The target is glutaredoxin from Magnoliopsida.

Target sequence: MAMNKAKELVSTNPVVVFSKTSCPFCVKVKQLLNQLGAKYTTVELDTEKDGGEIQSALHEWTGQRTVPNVFIGGNHIGGCDKTTGMHQEGKLVPLLADAGAVASASASA

Starting minibinder: SKYASEEEFRRLERIFQDYGIYPEDLKYHPDEEDIDLYVNGAVKILRAGPITFREFERFLYMAALKMGLTDERYRRIIERILEKLRRRLAQ

A model of the two together, with the target as the first chain:
């Protein structure tokens, strides 16, 4: 049930951020994605009725018990440090573009 | 003691996990912007009332201890978080 929900969200959305509204590093990841103009779906596990079950399923599936828990193009990216690290390496924007999450100015070329 | 007991830490950990705060957060060597974000989140939690400032303080010190983050730099990071938090709560 919760595992199928998590996998469906990840497979049907270009970017999914599993989050909690009070989580400071979730805010940091969202700020980065906002700065990049990325389209992303947020799942606020502290407001979802089955949020605890979804988070447990994510832990079983990915090995990550924490939020933020970021998926791009159906692939598990990780938390805040991994996501921000990928950006600093110049890898995040291309990944977002490949997933269709950013309105690429170079897409018309 | 400035450290939560083992029983107190487990109770607080369960409460903090509901808010997306984890012992693991300290491992990422937070910079000043990270500290500000953390303080902003902590202010919201403390004003909502599920935990006290004293409990948050004891949780942070114990979390650092459990993660093996016992050097002077991490002590200063924790103290800076708490100083900023005190100032925000007094407003």
């Amino acid at each position: 049930m919760a595992m199928n929900k998590a996998k469906e969200l990840v497979s049907t959305n270009p970017v999914v951020v599993f989050s909690k509204t009070s989580c400071p590093f979730c805010v940091k990841v969202k700020q980065l994605l906002n700065q990049l103009g990325a389209k992303y779906t947020t799942v606020e596990l502290d407001t979802e009725k089955d949020g605890g079950e979804i988070q447990s399923a994510l832990h079983e599936w990915t090995g990550q018990r924490t939020v933020p828990n970021v998926f791009i193009g159906g692939n598990h990216i990780g938390g805040c440090d991994k996501t921000t690290g990928m950006h600093q390496e110049g890898k995040l924007v291309p990944l977002l573009a490949d997933a269709g999450a950013v309105a690429s100015a170079s897409a018309s070329a | 003691s400035k450290y939560a007991s083992e029983e107190e830490f487990r109770r607080l950990e369960r409460i903090f996990q509901d808010y997306g705060i984890y012992p693991e957060d300290l491992k990422y060597h937070p910079d000043e912007e990270d500290i500000d974000l953390y303080v902003n989140g902590a202010v919201k939690i403390l004003r909502a009332g599920p935990i006290t400032f004293r409990e948050f303080e004891r949780f942070l010190y114990m979390a650092a201890l459990k993660m093996g983050l016992t050097d002077e730099r991490y002590r200063r990071i924790i103290e800076r978080i708490l100083e900023k938090l005190r100032r925000r709560l007094a407003q």

Every structure and binding outcome here is predicted by computation, not measured.

## Mutant 1

Problem: What happens on changing the binder's glutamine 17 to aspartate and histidine 29 to isoleucine?

Solution: The mutant ranks far higher than the start and becomes the running best. Asp17 keeps a backbone hydrogen bond to target Lys20, adding a salt bridge to it and a hydrogen bond to target Gln55. Ile29 rests against target Phe25, whereas histidine had no steady partner. Either the charge pairing or the hydrophobic contact could explain the gain.

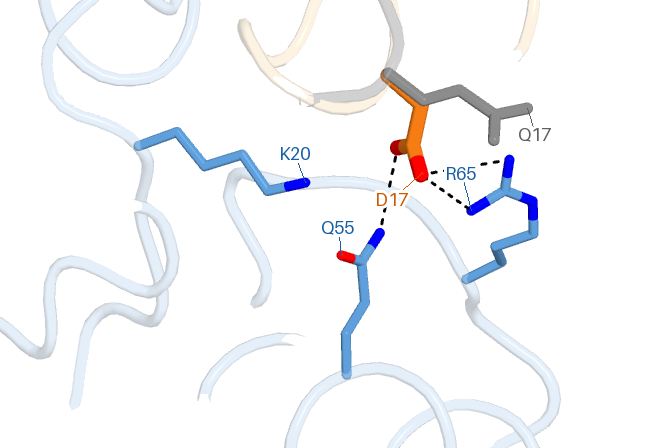
Glutamine 17 to aspartate near target Lys20, Gln55 and Arg65, with the old side chain gray, the new one orange and target residues blue. Only one of the repeated predictions is pictured each time, with dashes for its possible hydrogen bonds; the text counts only contacts that most of the models share.

## Mutant 2

Problem: How does the binder fare with glycine 20 to alanine and tyrosine 28 to glutamate?

Solution: The predicted loss against the running best is large. Ala20 presses on target Lys20 and Cys23, which glycine only grazed, and binder Tyr19 loses its backbone bond to Cys23. Glu28 brings negative charge near target Asp81. Crowding and repulsion may both contribute.

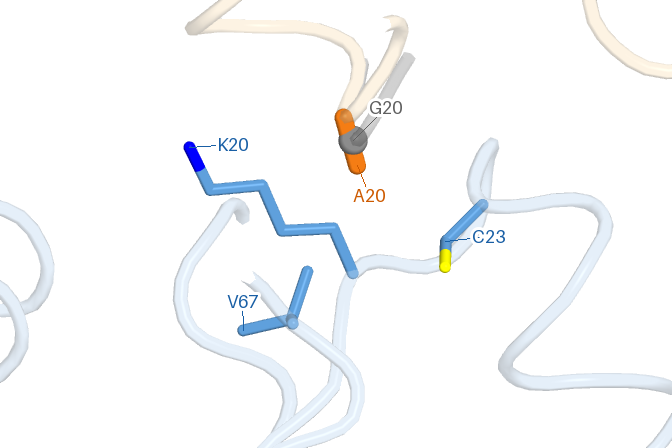
Glycine 20 to alanine beside target Lys20, Cys23 and Val67.

## Mutant 3

Problem: What about the binder's tyrosine 19 to arginine and lysine 44 to arginine?

Solution: This pair ranks lower. Both positions give up their packing against target Ser22, and the backbone bond from position 19 to target Cys23 disappears. Long, charged arginines seem poorly suited to this uncharged spot.

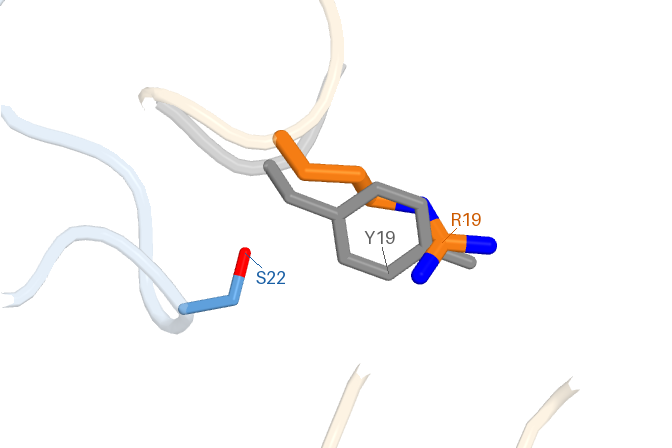
Tyrosine 19 to arginine beside target Ser22.

## Mutant 4

Problem: What if those binder replacements are tyrosine 19 to leucine and lysine 44 to asparagine?

Solution: The mutant ranks below the running best. Leu19 holds on to target Ser22 but lacks the backbone bond to Cys23, and Asn44 has no steady contact. The tyrosine ring may help position the backbone, though its effect is not isolated.

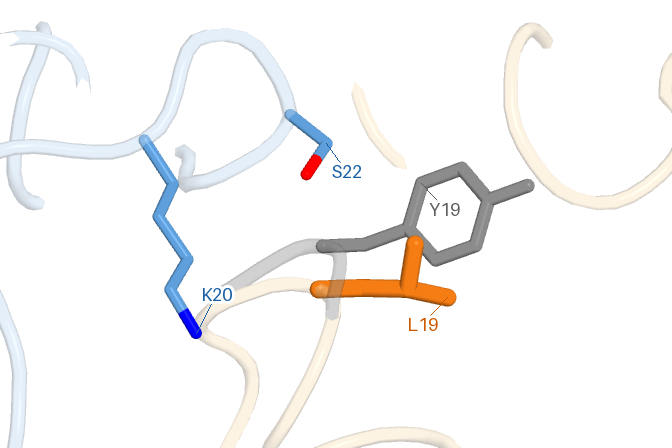
Tyrosine 19 to leucine near target Lys20 and Ser22.

## Mutant 5

Problem: Where do glycine 20 to leucine and aspartate 34 to glutamine leave the binder?

Solution: It ranks far lower, with no reliably modelled placement. Leucine may overfill the space around glycine, and neutral glutamine cannot reproduce the salt bridge to target Lys28.

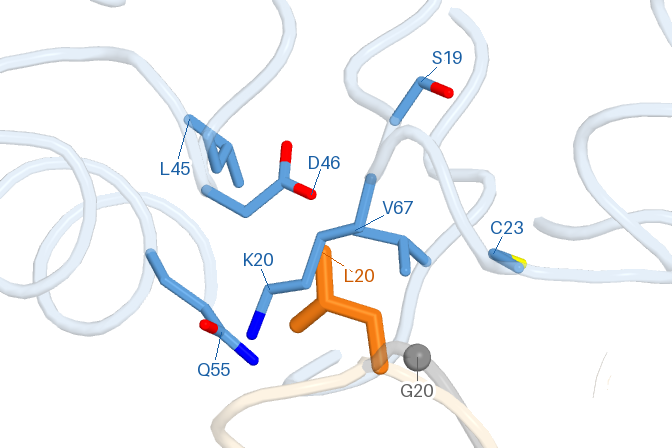
Glycine 20 to leucine, overlaid on the earlier pose, among target Ser19, Lys20, Cys23, Leu45, Asp46, Gln55 and Val67.

## Mutant 6

Problem: How does the binder respond to tyrosine 28 to glutamate with glycine 41 to methionine?

Solution: A loss is predicted. Met41 gains packing against target Ser22 and Pro24, while binder Lys44 leaves Ser22. Glu28 reaches target Phe25 and Cys80 and bonds to the backbone of Asp81, but repulsion between the two acids may outweigh these additions.

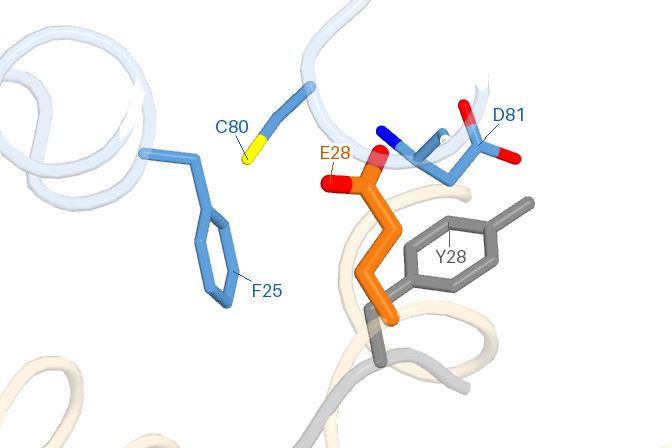
Tyrosine 28 to glutamate near target Phe25, Cys80 and Asp81.

## Mutant 7

Problem: What follows from the binder's tyrosine 19 to histidine and tyrosine 22 to methionine?

Solution: A large predicted loss follows, and the binding geometry is uncertain. In the running best, Tyr19 engages target Ser22 and Cys23, while Tyr22 lies against target Thr66 and Val67 and hydrogen bonds to the latter's backbone. Methionine lacks the ring and hydroxyl that presumably serve there.

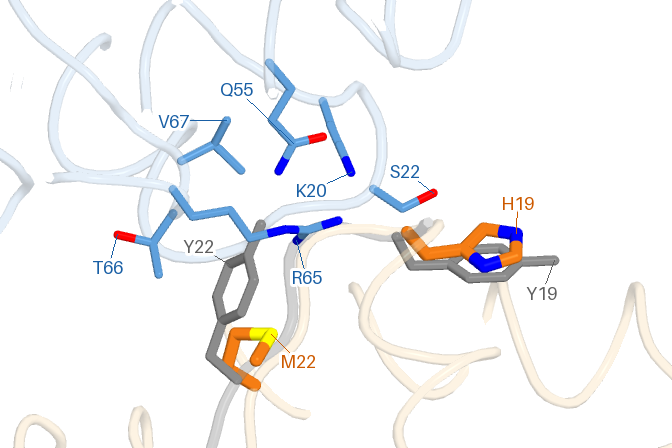
Tyrosine 19 to histidine and tyrosine 22 to methionine, with target Lys20, Ser22, Gln55, Arg65, Thr66 and Val67.

## Mutant 8

Problem: Do aspartate 17 to glutamate and aspartate 25 to leucine move the binder up or down?

Solution: It ranks far lower, without a trustworthy pose. A longer acid may disturb the bonds to target Lys20 and Gln55, while leucine may not fit where Asp25 meets target Phe25.

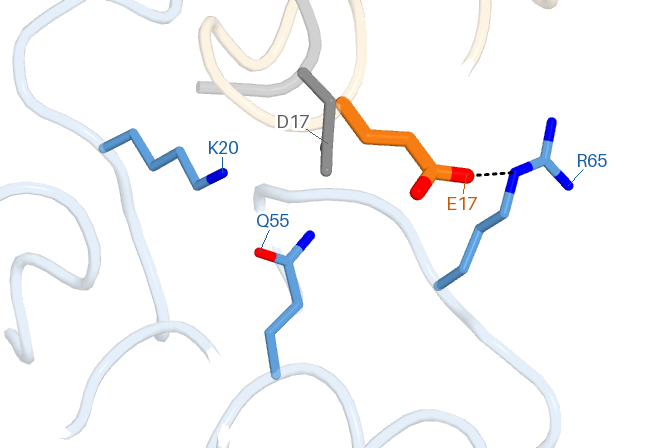
Aspartate 17 to glutamate near target Lys20, Gln55 and Arg65.

## Mutant 9

Problem: What if the binder combines aspartate 25 to leucine with glycine 41 to leucine?

Solution: The predicted loss is large, and no dependable complex emerges. Beforehand, Asp25 touches target Phe25 and Gly41 only skims target Ser22. Leu25 is shared with the previous mutant, which casts suspicion on it without isolating it.

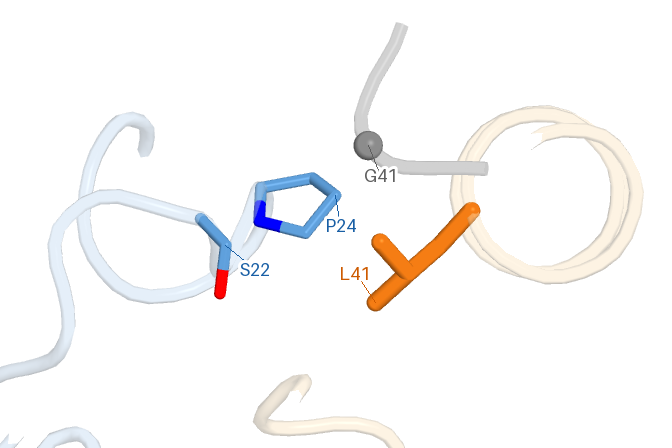
Glycine 41 to leucine beside target Ser22 and Pro24.

## Mutant 10

Problem: How do the binder's tyrosine 22 to glutamate and tyrosine 38 to leucine fare?

Solution: Together they rank far lower, leaving the placement unresolved. Tyr38 only brushes target Pro24 in the running best, so removing Tyr22 from target Thr66 and Val67 seems the likelier cause.

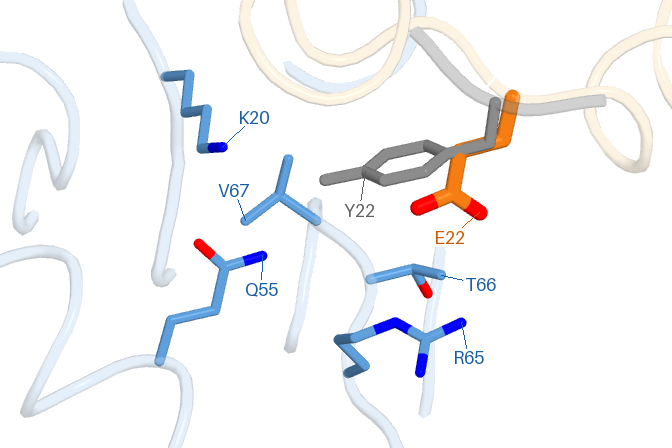
Tyrosine 22 to glutamate among target Lys20, Gln55, Arg65, Thr66 and Val67.

## Mutant 11

Problem: What comes of the binder's tyrosine 28 to histidine and glycine 41 to tyrosine?

Solution: A predicted gain makes this the running best. Tyr41 spans target Ser22, Pro24 and Val27, plausibly covering surface that glycine left open. His28 still touches target Asp81, without the former hydrogen bond. Binder Leu37 and Tyr38 also pick up target Phe25, so the benefit may be distributed.

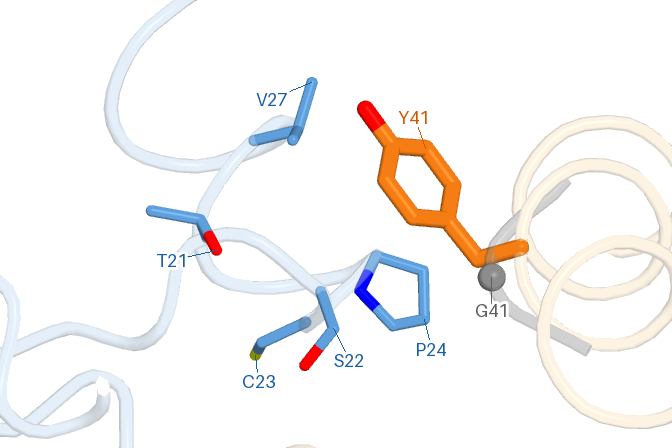
Glycine 41 to tyrosine near target Thr21, Ser22, Cys23, Pro24 and Val27.

## Mutant 12

Problem: Where does the binder rank with aspartate 17 to glutamate and tyrosine 41 to glycine?

Solution: It ranks lower. Glu17 retains the backbone bond to target Lys20 but loses the salt bridge and the bond to target Gln55, suggesting that length matters as well as charge. Gly41 surrenders the ring's packing, which may also cost.

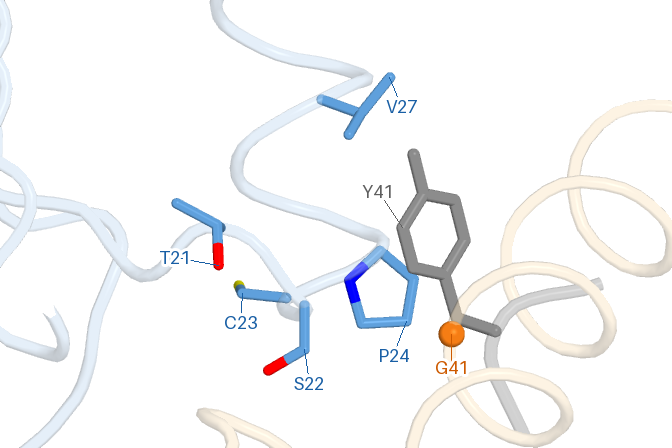
Tyrosine 41 to glycine near target Thr21, Ser22, Cys23, Pro24 and Val27.

## Mutant 13

Problem: What is the effect of the binder's tyrosine 22 to asparagine and aspartate 34 to isoleucine?

Solution: There is a large predicted loss, with too uncertain a pose to read contacts. Asparagine is probably too short to reach the backbone of target Val67, and isoleucine has no charge to offer target Lys28.

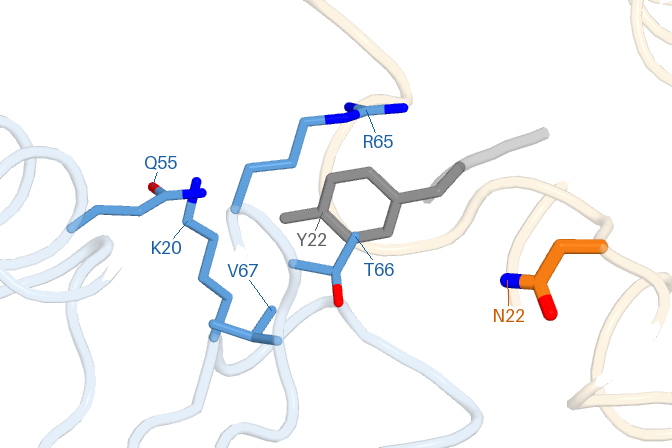
Tyrosine 22 to asparagine, overlaid on the earlier pose, with target Lys20, Gln55, Arg65, Thr66 and Val67.

## Mutant 14

Problem: How about the binder's aspartate 17 to glutamate with histidine 28 to arginine?

Solution: The ranking falls. Arg28 adds contact with target Phe25 and Cys80, yet forms no salt bridge with Asp81. Glu17 again drops the side-chain bonds to target Lys20 and Gln55, perhaps outweighing the extra packing.

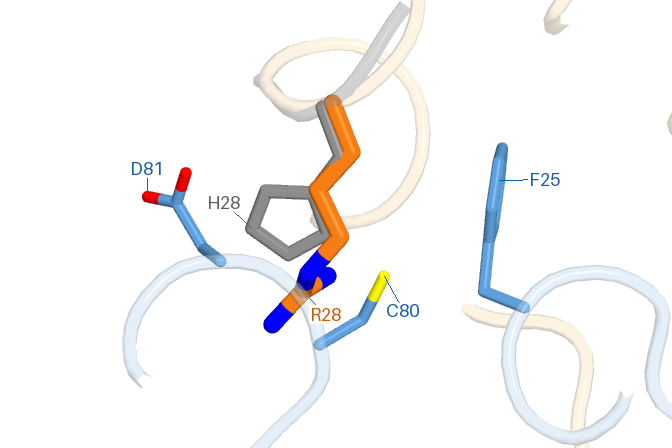
Histidine 28 to arginine near target Phe25, Cys80 and Asp81.

## Mutant 15

Problem: What do aspartate 34 to methionine and leucine 37 to aspartate do to the binder?

Solution: They bring a large predicted loss. Met34 touches target Phe25 and Lys28 but forfeits the salt bridge. Asp37 loses leucine's packing against target Pro24, Phe25 and Lys28, probably because a short acid suits this largely hydrophobic surface poorly.

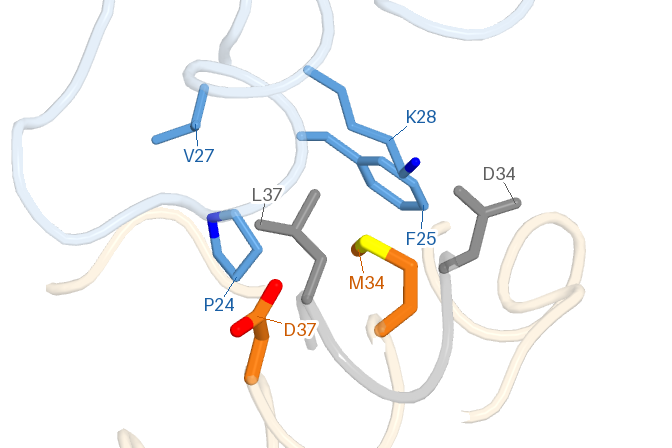
Aspartate 34 to methionine and leucine 37 to aspartate, with target Pro24, Phe25, Val27 and Lys28.

## Mutant 16

Problem: How does the binder rank with histidine 28 to leucine and proline 30 to lysine?

Solution: It ranks higher and becomes the running best. Leu28 keeps contact with target Asp81 and adds Phe25, a plausible hydrophobic match. Position 30 has no steady target contact before or after, so contacts cannot explain any part it plays.

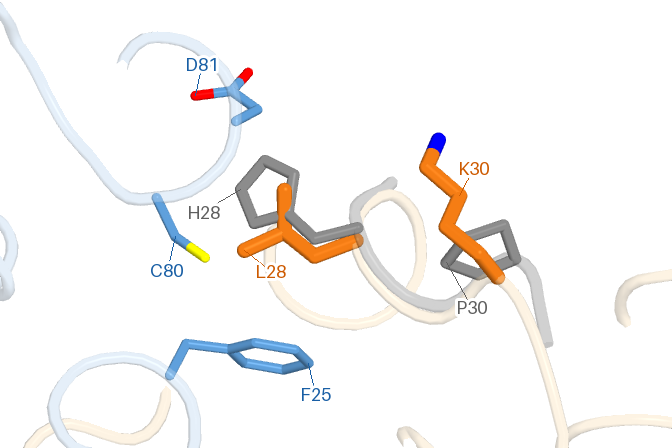
Histidine 28 to leucine and proline 30 to lysine, with target Phe25, Cys80 and Asp81.

## What this target wants

The overall best carries the replacements of mutants 1, 11 and 16, with Leu28 superseding His28, and ranks far higher than the start.

Final sequence: SKYASEEEFRRLERIFDDYGIYPEDLKLIKDEEDIDLYVNYAVKILRAGPITFREFERFLYMAALKMGLTDERYRRIIERILEKLRRRLAQ

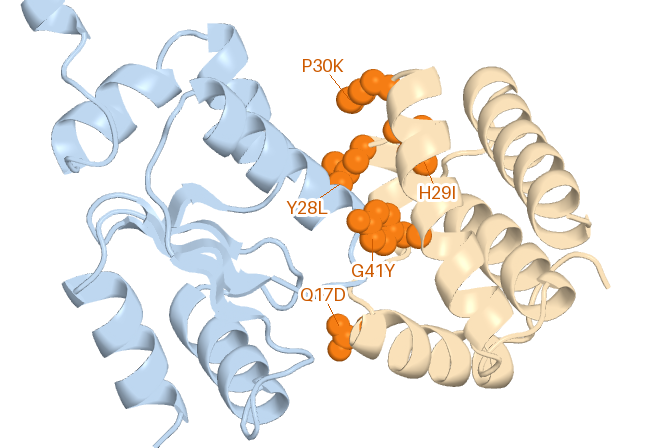
The final complex, with the target pale blue, the binder pale orange and side chains that differ from the start as orange spheres.

The predictions favor two short acids on the binder: Asp17 for target Lys20 and Gln55, and Asp34 for target Lys28. They favor binder Tyr19 along target Ser22 and Cys23, and binder Tyr22 against target Thr66 and Val67. The target's hydrophobic Pro24, Phe25 and Val27 appear to suit the nonpolar or aromatic cover of binder Ile21, Leu28, Ile29, Leu37 and Tyr41.

On the binder, the predictions argue against enlarging Gly20, lengthening Asp17, replacing Asp25 with leucine, or putting an acid at 28 or 37. Since every mutant pairs two replacements, these preferences at single positions remain inferences.